Q: What surface does this minibinder cover on its target, an Lrp/AsnC family transcriptional regulator?

The target sequence is: MQIDDTDRRLLRQLLANPMAPTADLAARAGVTEATCWRRLDRLRARGILRGQQAVIDWRALGFQVEVSLRVTLDKTNPRAFDEFIAQARLVPEVLEIQTFLGRVDLRLNIIARDMGHYQEIYRDRILTLPHITDLEALMHLSDIKSDESLPI

The 69-residue starting binder is: MKEAYKKALEYAEDMLEDILKIKKIKSGLRIRTYFYARVKDKNGNTIELYLLALSVEFDDNGVSRVEIS

Co-folded model of the target and the binder:
């Protein structure tokens, strides 16, 4: 599966300005609008351009707890990754799943409204996920600020 | 920092109570939770300050070790 320099230029411009009109994207990449449209459509059809993702300030929407959860699986089952990921995808508060080659097998990015909400997710949705042998959670407490910036 | 540490301890104790209620958990599981505060320095940079960790280990009989560090 091969992409060329024109495809790379278009993808770079799209990443920089995801909402840019086709005309602006084409101009910045040094191609015609027709070429831009055809190249992007082909990248979508080939599965290389899979979509766009909004970057949301979840804290502004009331999510005060953010957790980076590192997971190690029992890999004696060769389907451990597939089964874990399939179930983890069903948890709405899991925003991101990353896989690794190392001691840690996966990392999940989890958001919650507050600590009580996280405890419900943790108990009911995370600890029930299959094949877990080790969990390391990094909790980022949003209501703790420097003395100069805390409204308390 | 004293207030942030106290809050993290309260969260850790609540999590421990929830963990202790779980009846079916795999022997050998290790659960570690690290609590960090996000603060801004004088230049506006976000830095992470370590507060404490809760560690729980399980054996065939249930919870075999609990540590706050």

A: It covers a target strand, a neighboring helix and nearby loops. The binder's first strand pairs with the target backbone from Thr133 to Leu141, while its helix lies against target Met115, Gln119, Tyr122 and Arg123. All structures and binding outcomes here are computed, with no affinity measurements behind them.

Q: With that design as the baseline, what comes of changing binder phenylalanine 35 to aspartate and glutamate 48 to asparagine?

A: The pair is predicted to diminish binding. In the baseline, Phe35 on the first strand rests against target Met139 and Leu141, and Glu48 on the second hydrogen-bonds to target His140. The variant cannot be placed reliably. A charge in that hydrophobic patch is plausibly costly, but the two effects are not separated.

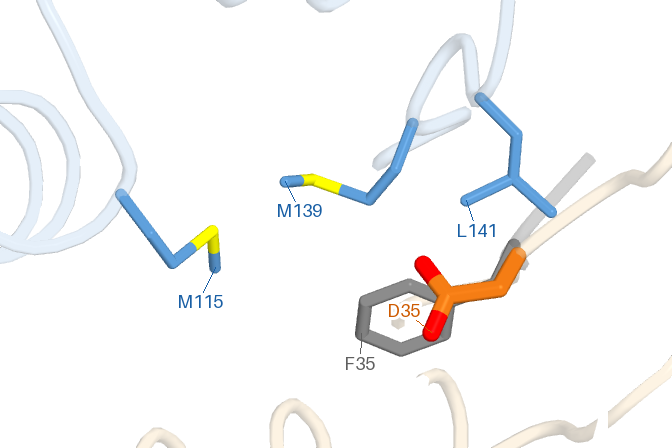
Phenylalanine 35 to aspartate, with the old side chain gray, the new one orange, and target Met115, Met139 and Leu141 blue. Only one of the repeated predictions is pictured each time, with dashes for its possible hydrogen bonds; only those that persist from model to model count as bonds in the text.

Q: What about aspartate 14 to glutamate?

A: Predicted binding is essentially unchanged, so the baseline stays. Either acid at this helix position only grazes target Gln119, while binder Met15 trades target Tyr122 for Tyr118.

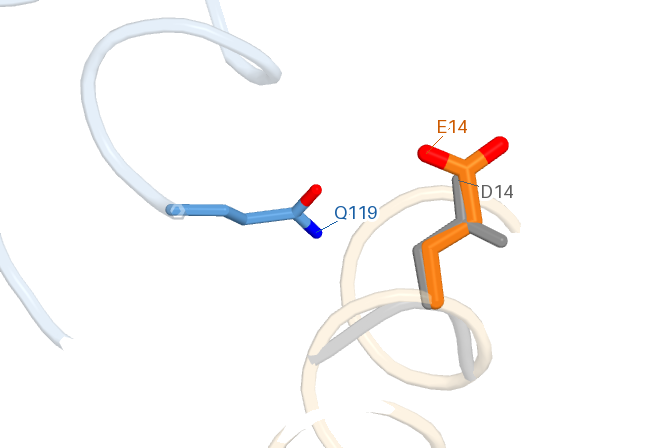
Aspartate 14 to glutamate, beside target Gln119.

Q: And lysine 21 to glutamate with serine 64 to proline?

A: This variant is predicted to boost binding greatly and becomes the baseline. Neither position, in the helix and third strand respectively, touches the target consistently before or after, and binder Lys26 loses its salt bridge to target Asp74. The contacts do not explain the gain.

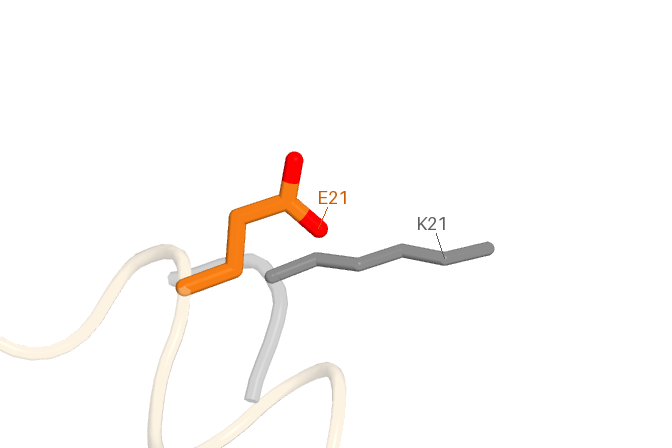
Lysine 21 to glutamate, with no target residue near enough to show.

Q: How does aspartate 14 to lysine fare with arginine 30 to histidine?

A: Together they are predicted to diminish binding. On the binder's first strand, His30 keeps the backbone hydrogen bonds to target Thr133 and Leu135 but lacks arginine's salt bridge to target Asp134. Binder Lys14 now meets target Gln119, and a like-charge encounter with target Arg103 disappears. The lost bridge may outweigh these changes, though either substitution could be responsible.

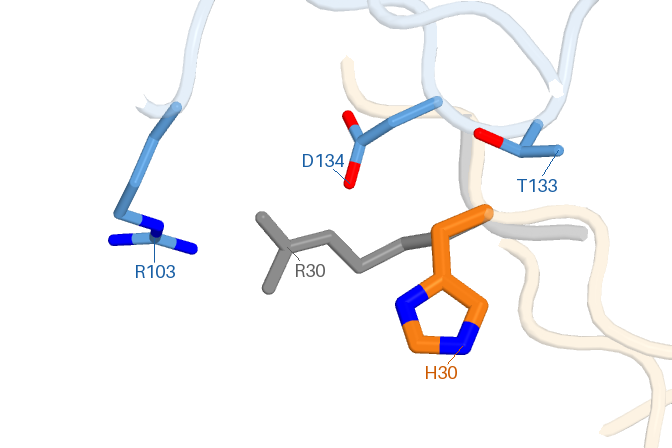
Arginine 30 to histidine, near target Arg103, Thr133 and Asp134.

Q: What does aspartate 18 to alanine do?

A: It is predicted to diminish binding. This helix position still touches target Arg123 but no longer forms a salt bridge with it. Alanine may offer too little surface to compensate for the polar contact it removes.

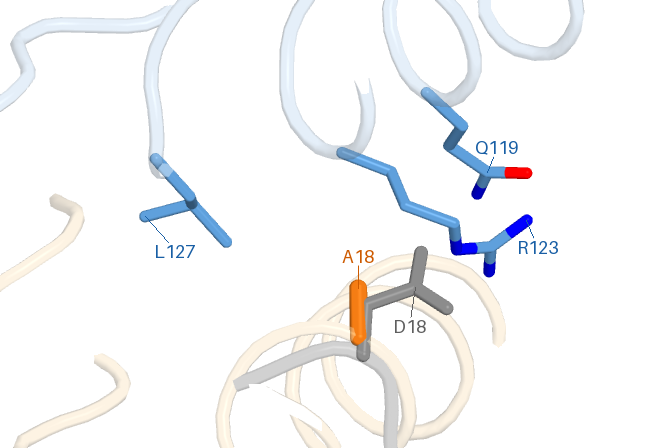
Aspartate 18 to alanine, with target Gln119, Arg123 and Leu127.

Q: What happens with lysine 26 to proline and tyrosine 36 to tryptophan?

A: They are predicted to diminish binding sharply. In the baseline, loop residue Lys26 has no lasting contact, while Tyr36 lies against target Leu138 and pairs with the backbone of target Met139 and Leu141. No dependable arrangement emerges for the variant. The bulkier ring might disturb strand pairing, or proline might distort the loop.

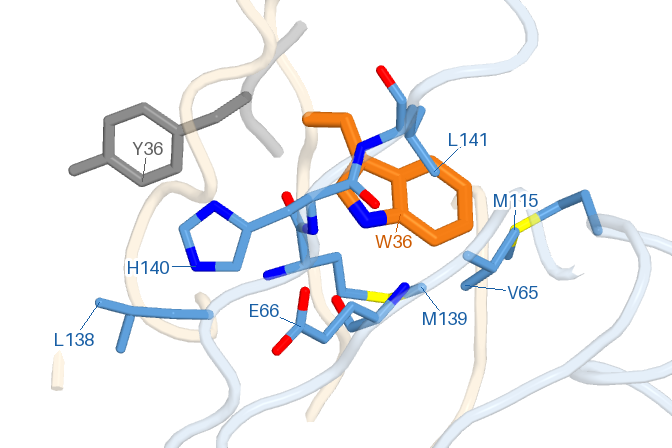
Tyrosine 36 to tryptophan, overlaid on the earlier pose near target Leu138, Met139, His140 and Leu141.

Q: And tyrosine 11 to leucine with aspartate 18 to glutamine?

A: These helix substitutions are predicted to diminish binding greatly. Binder Tyr11 spans target Met115 and Leu141, whereas leucine reaches only Met115. Binder Gln18 touches target Gln119 in place of Arg123. The aromatic ring's reach may matter, but its share of the loss is not isolated.

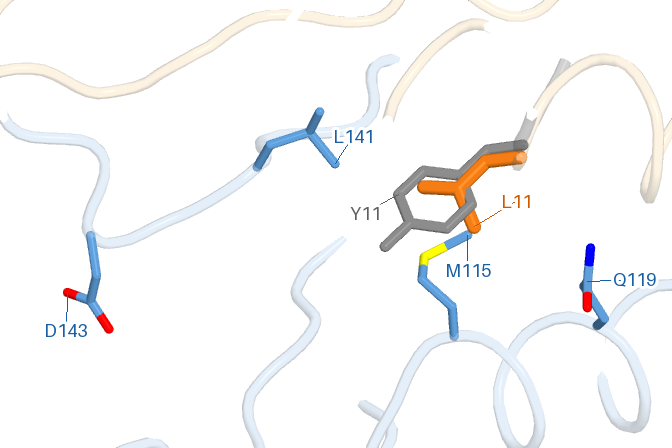
Tyrosine 11 to leucine, among target Met115, Gln119, Leu141 and Asp143.

Q: What about methionine 1 to glycine?

A: This is predicted to boost binding, and it joins the baseline. The binder's first residue exchanges side-chain contact with target Leu150 for a backbone hydrogen bond to target Glu148, perhaps helped by glycine's flexibility. The gain comes even though binder Asp18 loses its salt bridge to target Arg123.

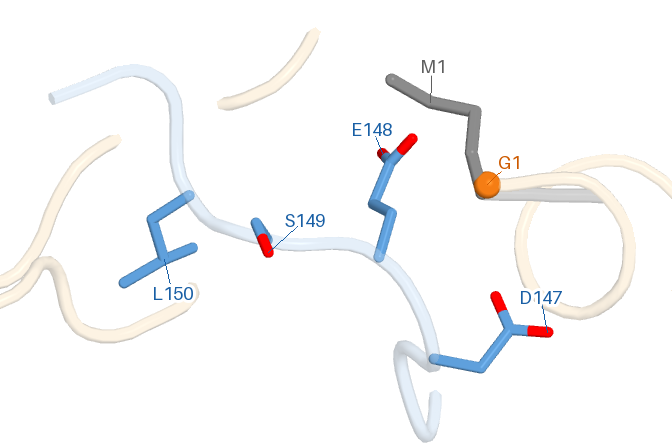
Methionine 1 to glycine, beside target Asp147 through Leu150.

Q: What follows from lysine 24 to glycine plus lysine 42 to glutamate?

A: The combination is predicted to diminish binding severely. Binder Lys24 hydrogen-bonds to the backbone of target Leu127 and Leu129, and binder Lys42 holds target Ile152 through packing and a backbone hydrogen bond. Neither replacement keeps a stable contact, which suggests that at least one of these loops helps secure the interface.

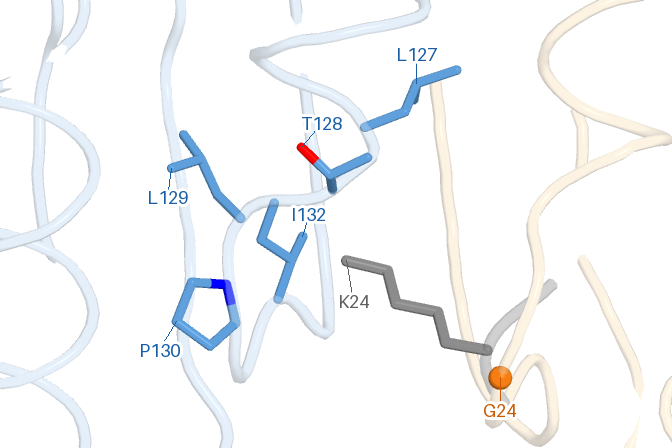
Lysine 24 to glycine, near target Leu127, Thr128 and Leu129.

Q: How about aspartate 18 to alanine with isoleucine 31 to leucine?

A: That pair is predicted to diminish binding. Binder Ala18 only brushes target Gln119 and Arg123. On the first strand, Leu31 keeps contact with target Leu135 and adds Leu127, but binder Ile19 and Lys24 lose their contacts with that same Leu127. The new leucine may be displacing its neighbors.

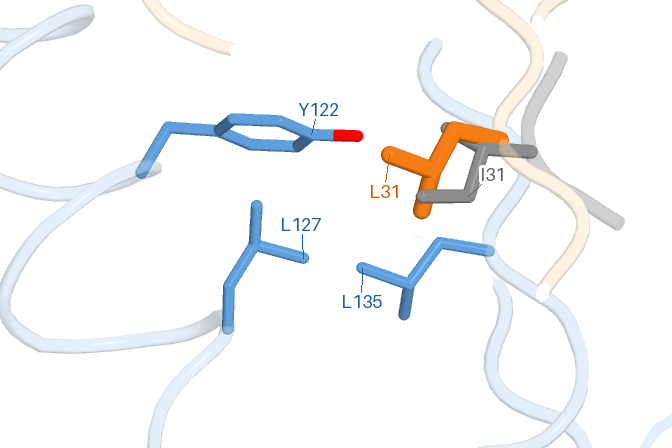
Isoleucine 31 to leucine, with target Tyr122, Leu127 and Leu135.

Q: And serine 27 to valine?

A: Valine is predicted to diminish binding. Neither residue at this loop position has a persistent target partner. Elsewhere, binder Tyr11 loses a hydrogen bond to target Asp143, and binder Ile47 leaves target Leu150. The effect may be indirect, as valine accommodates fewer loop conformations.

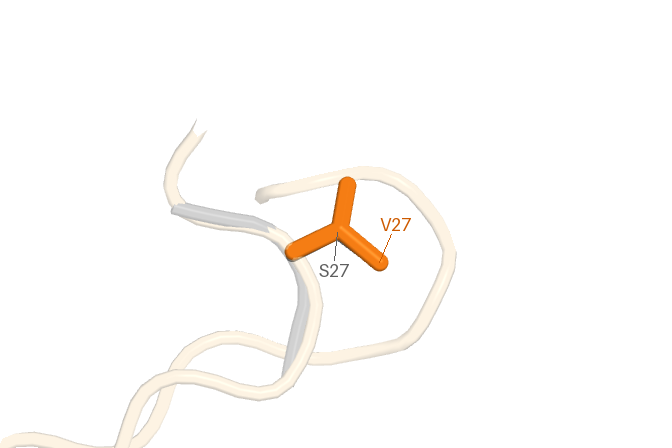
Serine 27 to valine, with no target residue close enough to draw.

Q: What does isoleucine 31 to leucine do alone?

A: By itself it is also predicted to diminish binding. Again binder Leu31 gains target Leu127 as binder Ile19 loses it, and binder Tyr11 gives up its hydrogen bond to target Asp143. Isoleucine branches close to the backbone, which generally suits strands and may fit this space better.

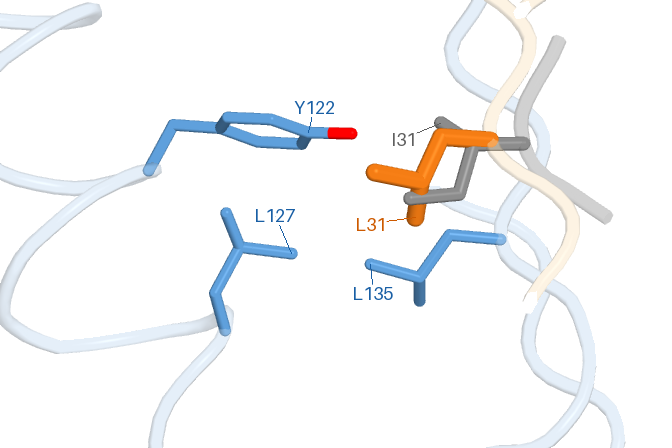
Isoleucine 31 to leucine, beside target Tyr122, Leu127 and Leu135.

Q: What about methionine 15 to isoleucine with glutamate 48 to aspartate?

A: The variant is predicted to boost binding, and both substitutions carry forward. On the binder helix, Met15 touches target Tyr122 and Met139, whereas Ile15 nestles among target Met115, Tyr118 and Tyr122. Binder Asp14 and Asp18 gain hydrogen bonds to target Gln119, while the shorter Asp48 retains the bond to target His140. A snugger fit between the helices is plausible, although neither substitution can take sole credit.

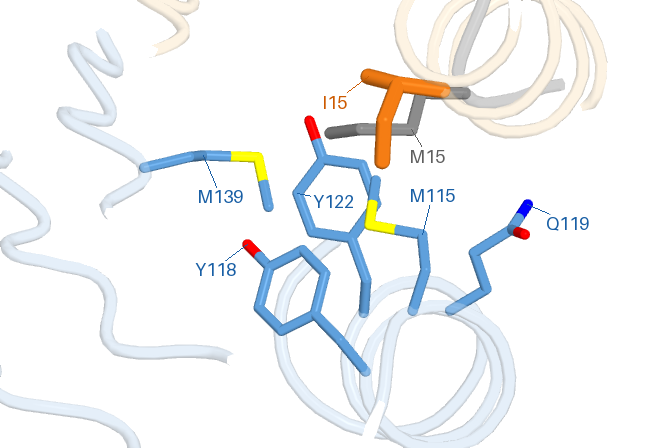
Methionine 15 to isoleucine, among target Met115, Tyr118, Tyr122 and Met139.

Q: And leucine 29 to tryptophan?

A: Tryptophan is predicted to diminish binding greatly. Binder Leu29 sits against target Ile132 and Thr133 at one end of the paired strands, and the variant has no trustworthy placement on the target. The large ring probably does not fit there.

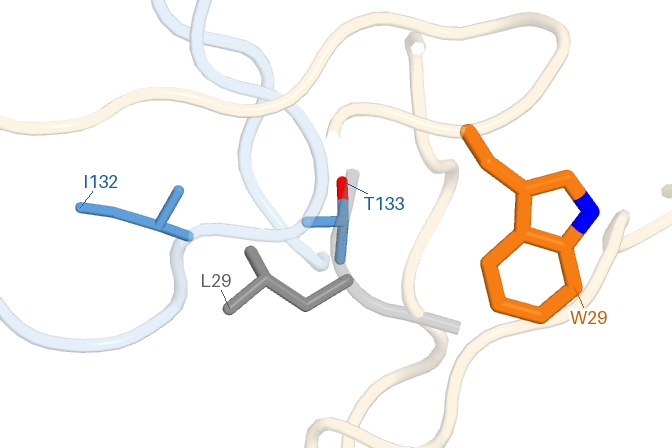
Leucine 29 to tryptophan, overlaid on the earlier pose beside target Ile132 and Thr133.

Q: How does aspartate 18 to serine fare with arginine 38 to leucine?

A: They are predicted to diminish binding. Binder Ser18 keeps the hydrogen bond to target Gln119 but loses Arg123. On the first strand, Leu38 preserves backbone pairing with target Leu141 and touches target Arg59, His140 and Ser142. It cannot reproduce arginine's salt bridge to target Glu66 or hydrogen bond to His140. Lost polar contacts at either position may account for the decline.

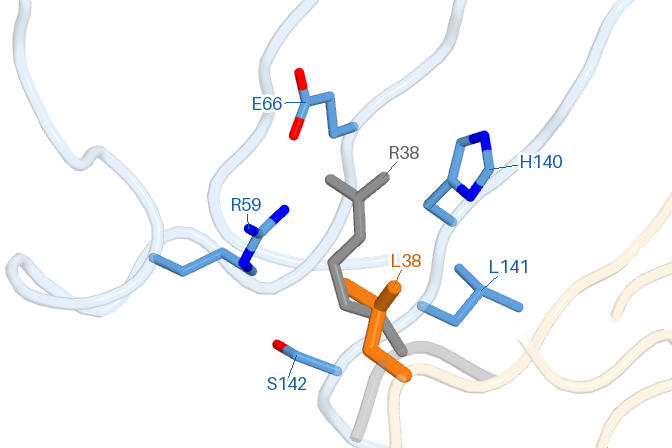
Arginine 38 to leucine, near target Arg59, Glu66, His140 and Ser142.

Q: What comes of lysine 2 to arginine and aspartate 18 to leucine?

A: Predicted binding holds about level, and neither is kept. Helix position 2 makes no regular target contact with either side chain. Binder Leu18 lies against target Gln119 and Arg123 without aspartate's hydrogen bond and salt bridge, so nonpolar packing may stand in for them.

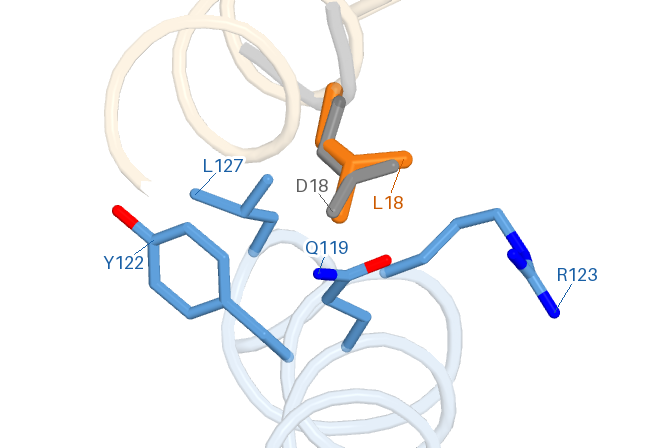
Aspartate 18 to leucine, with target Gln119, Tyr122, Arg123 and Leu127.

Q: And arginine 38 to glycine?

A: This substitution is predicted to diminish binding sharply. The contacts with target Glu66, His140 and Leu141 vanish, the binder shifts, and its Tyr11 loses both packing with target Leu141 and the hydrogen bond to target Asp143. Unlike leucine, glycine also forfeits backbone pairing, so it may loosen the strand as well as remove the charge.

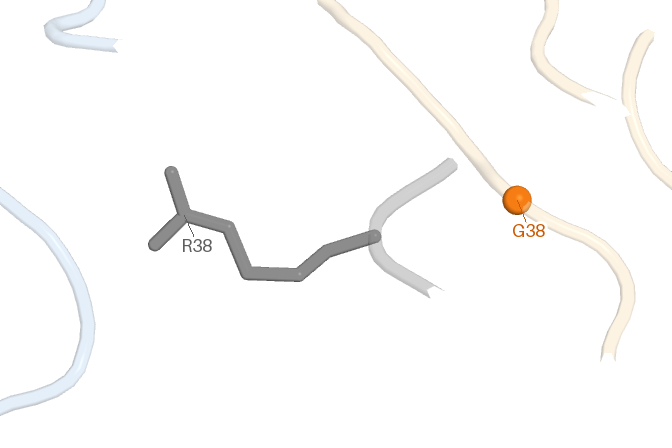
Arginine 38 to glycine, with the old binder overlaid on the new pose and no target residue near enough to show.

Q: What does aspartate 18 to leucine do alone?

A: It leaves predicted binding about the same, and the baseline stands. Packing against target Gln119 and Arg123 again replaces the polar bonds. Since alanine fares worse, this position seems to need either polar bonds or enough bulk to cover the target helix.

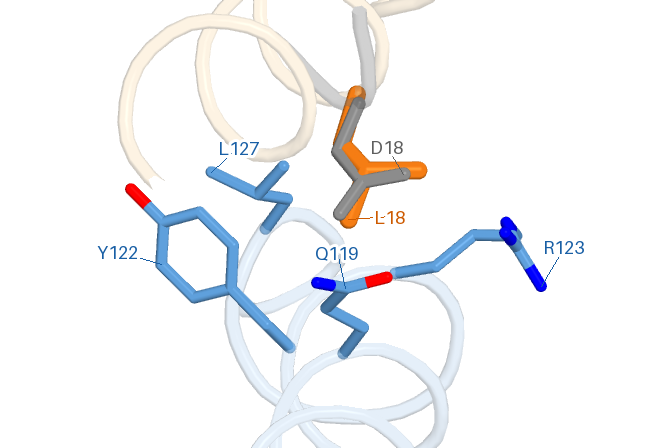
Aspartate 18 to leucine, beside target Gln119, Tyr122, Arg123 and Leu127.

Q: Which design comes out best overall?

A: It combines methionine 1 to glycine, methionine 15 to isoleucine, lysine 21 to glutamate, glutamate 48 to aspartate and serine 64 to proline. Together these are predicted to boost binding greatly over the start.

Its sequence is: GKEAYKKALEYAEDILEDILEIKKIKSGLRIRTYFYARVKDKNGNTIDLYLLALSVEFDDNGVPRVEIS

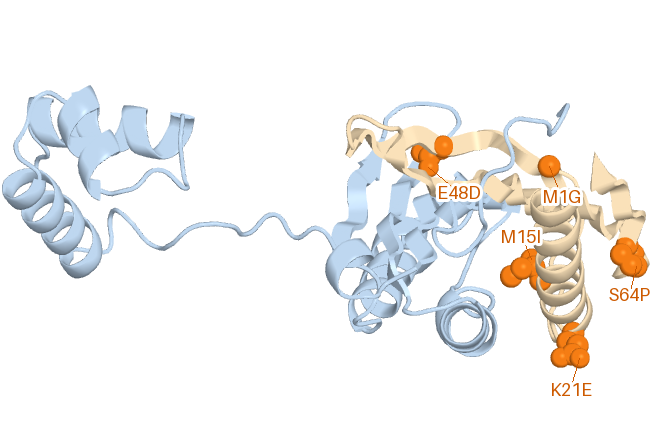
The whole final complex, with the target pale blue, the binder pale orange and side chains that differ from the start as orange spheres.

Q: What does this target want from a binder?

A: The predictions favor a binder strand, positions 29 to 38, paired along target Thr133 to Leu141. Binder Leu29, Ile31, Phe35 and Tyr36 supply hydrophobic packing, while Arg30 and Arg38 reach target Asp134 and Glu66. An acid at binder position 48 engages target His140.

On the binder helix, they favor aromatic Tyr11, hydrophobic Ile15, and aspartate or leucine at position 18. They also favor Gly1, retaining the loop lysines at 24 and 42, and the Glu21 and Pro64 pair, whose benefit is unexplained.

They argue against tryptophan at binder position 29, glycine at 38, alanine at 18, leucine at 31 and valine at 27. Charge at 35, extra bulk at 36 and a smaller side chain at 11 also look unfavorable, though that evidence comes only from paired substitutions.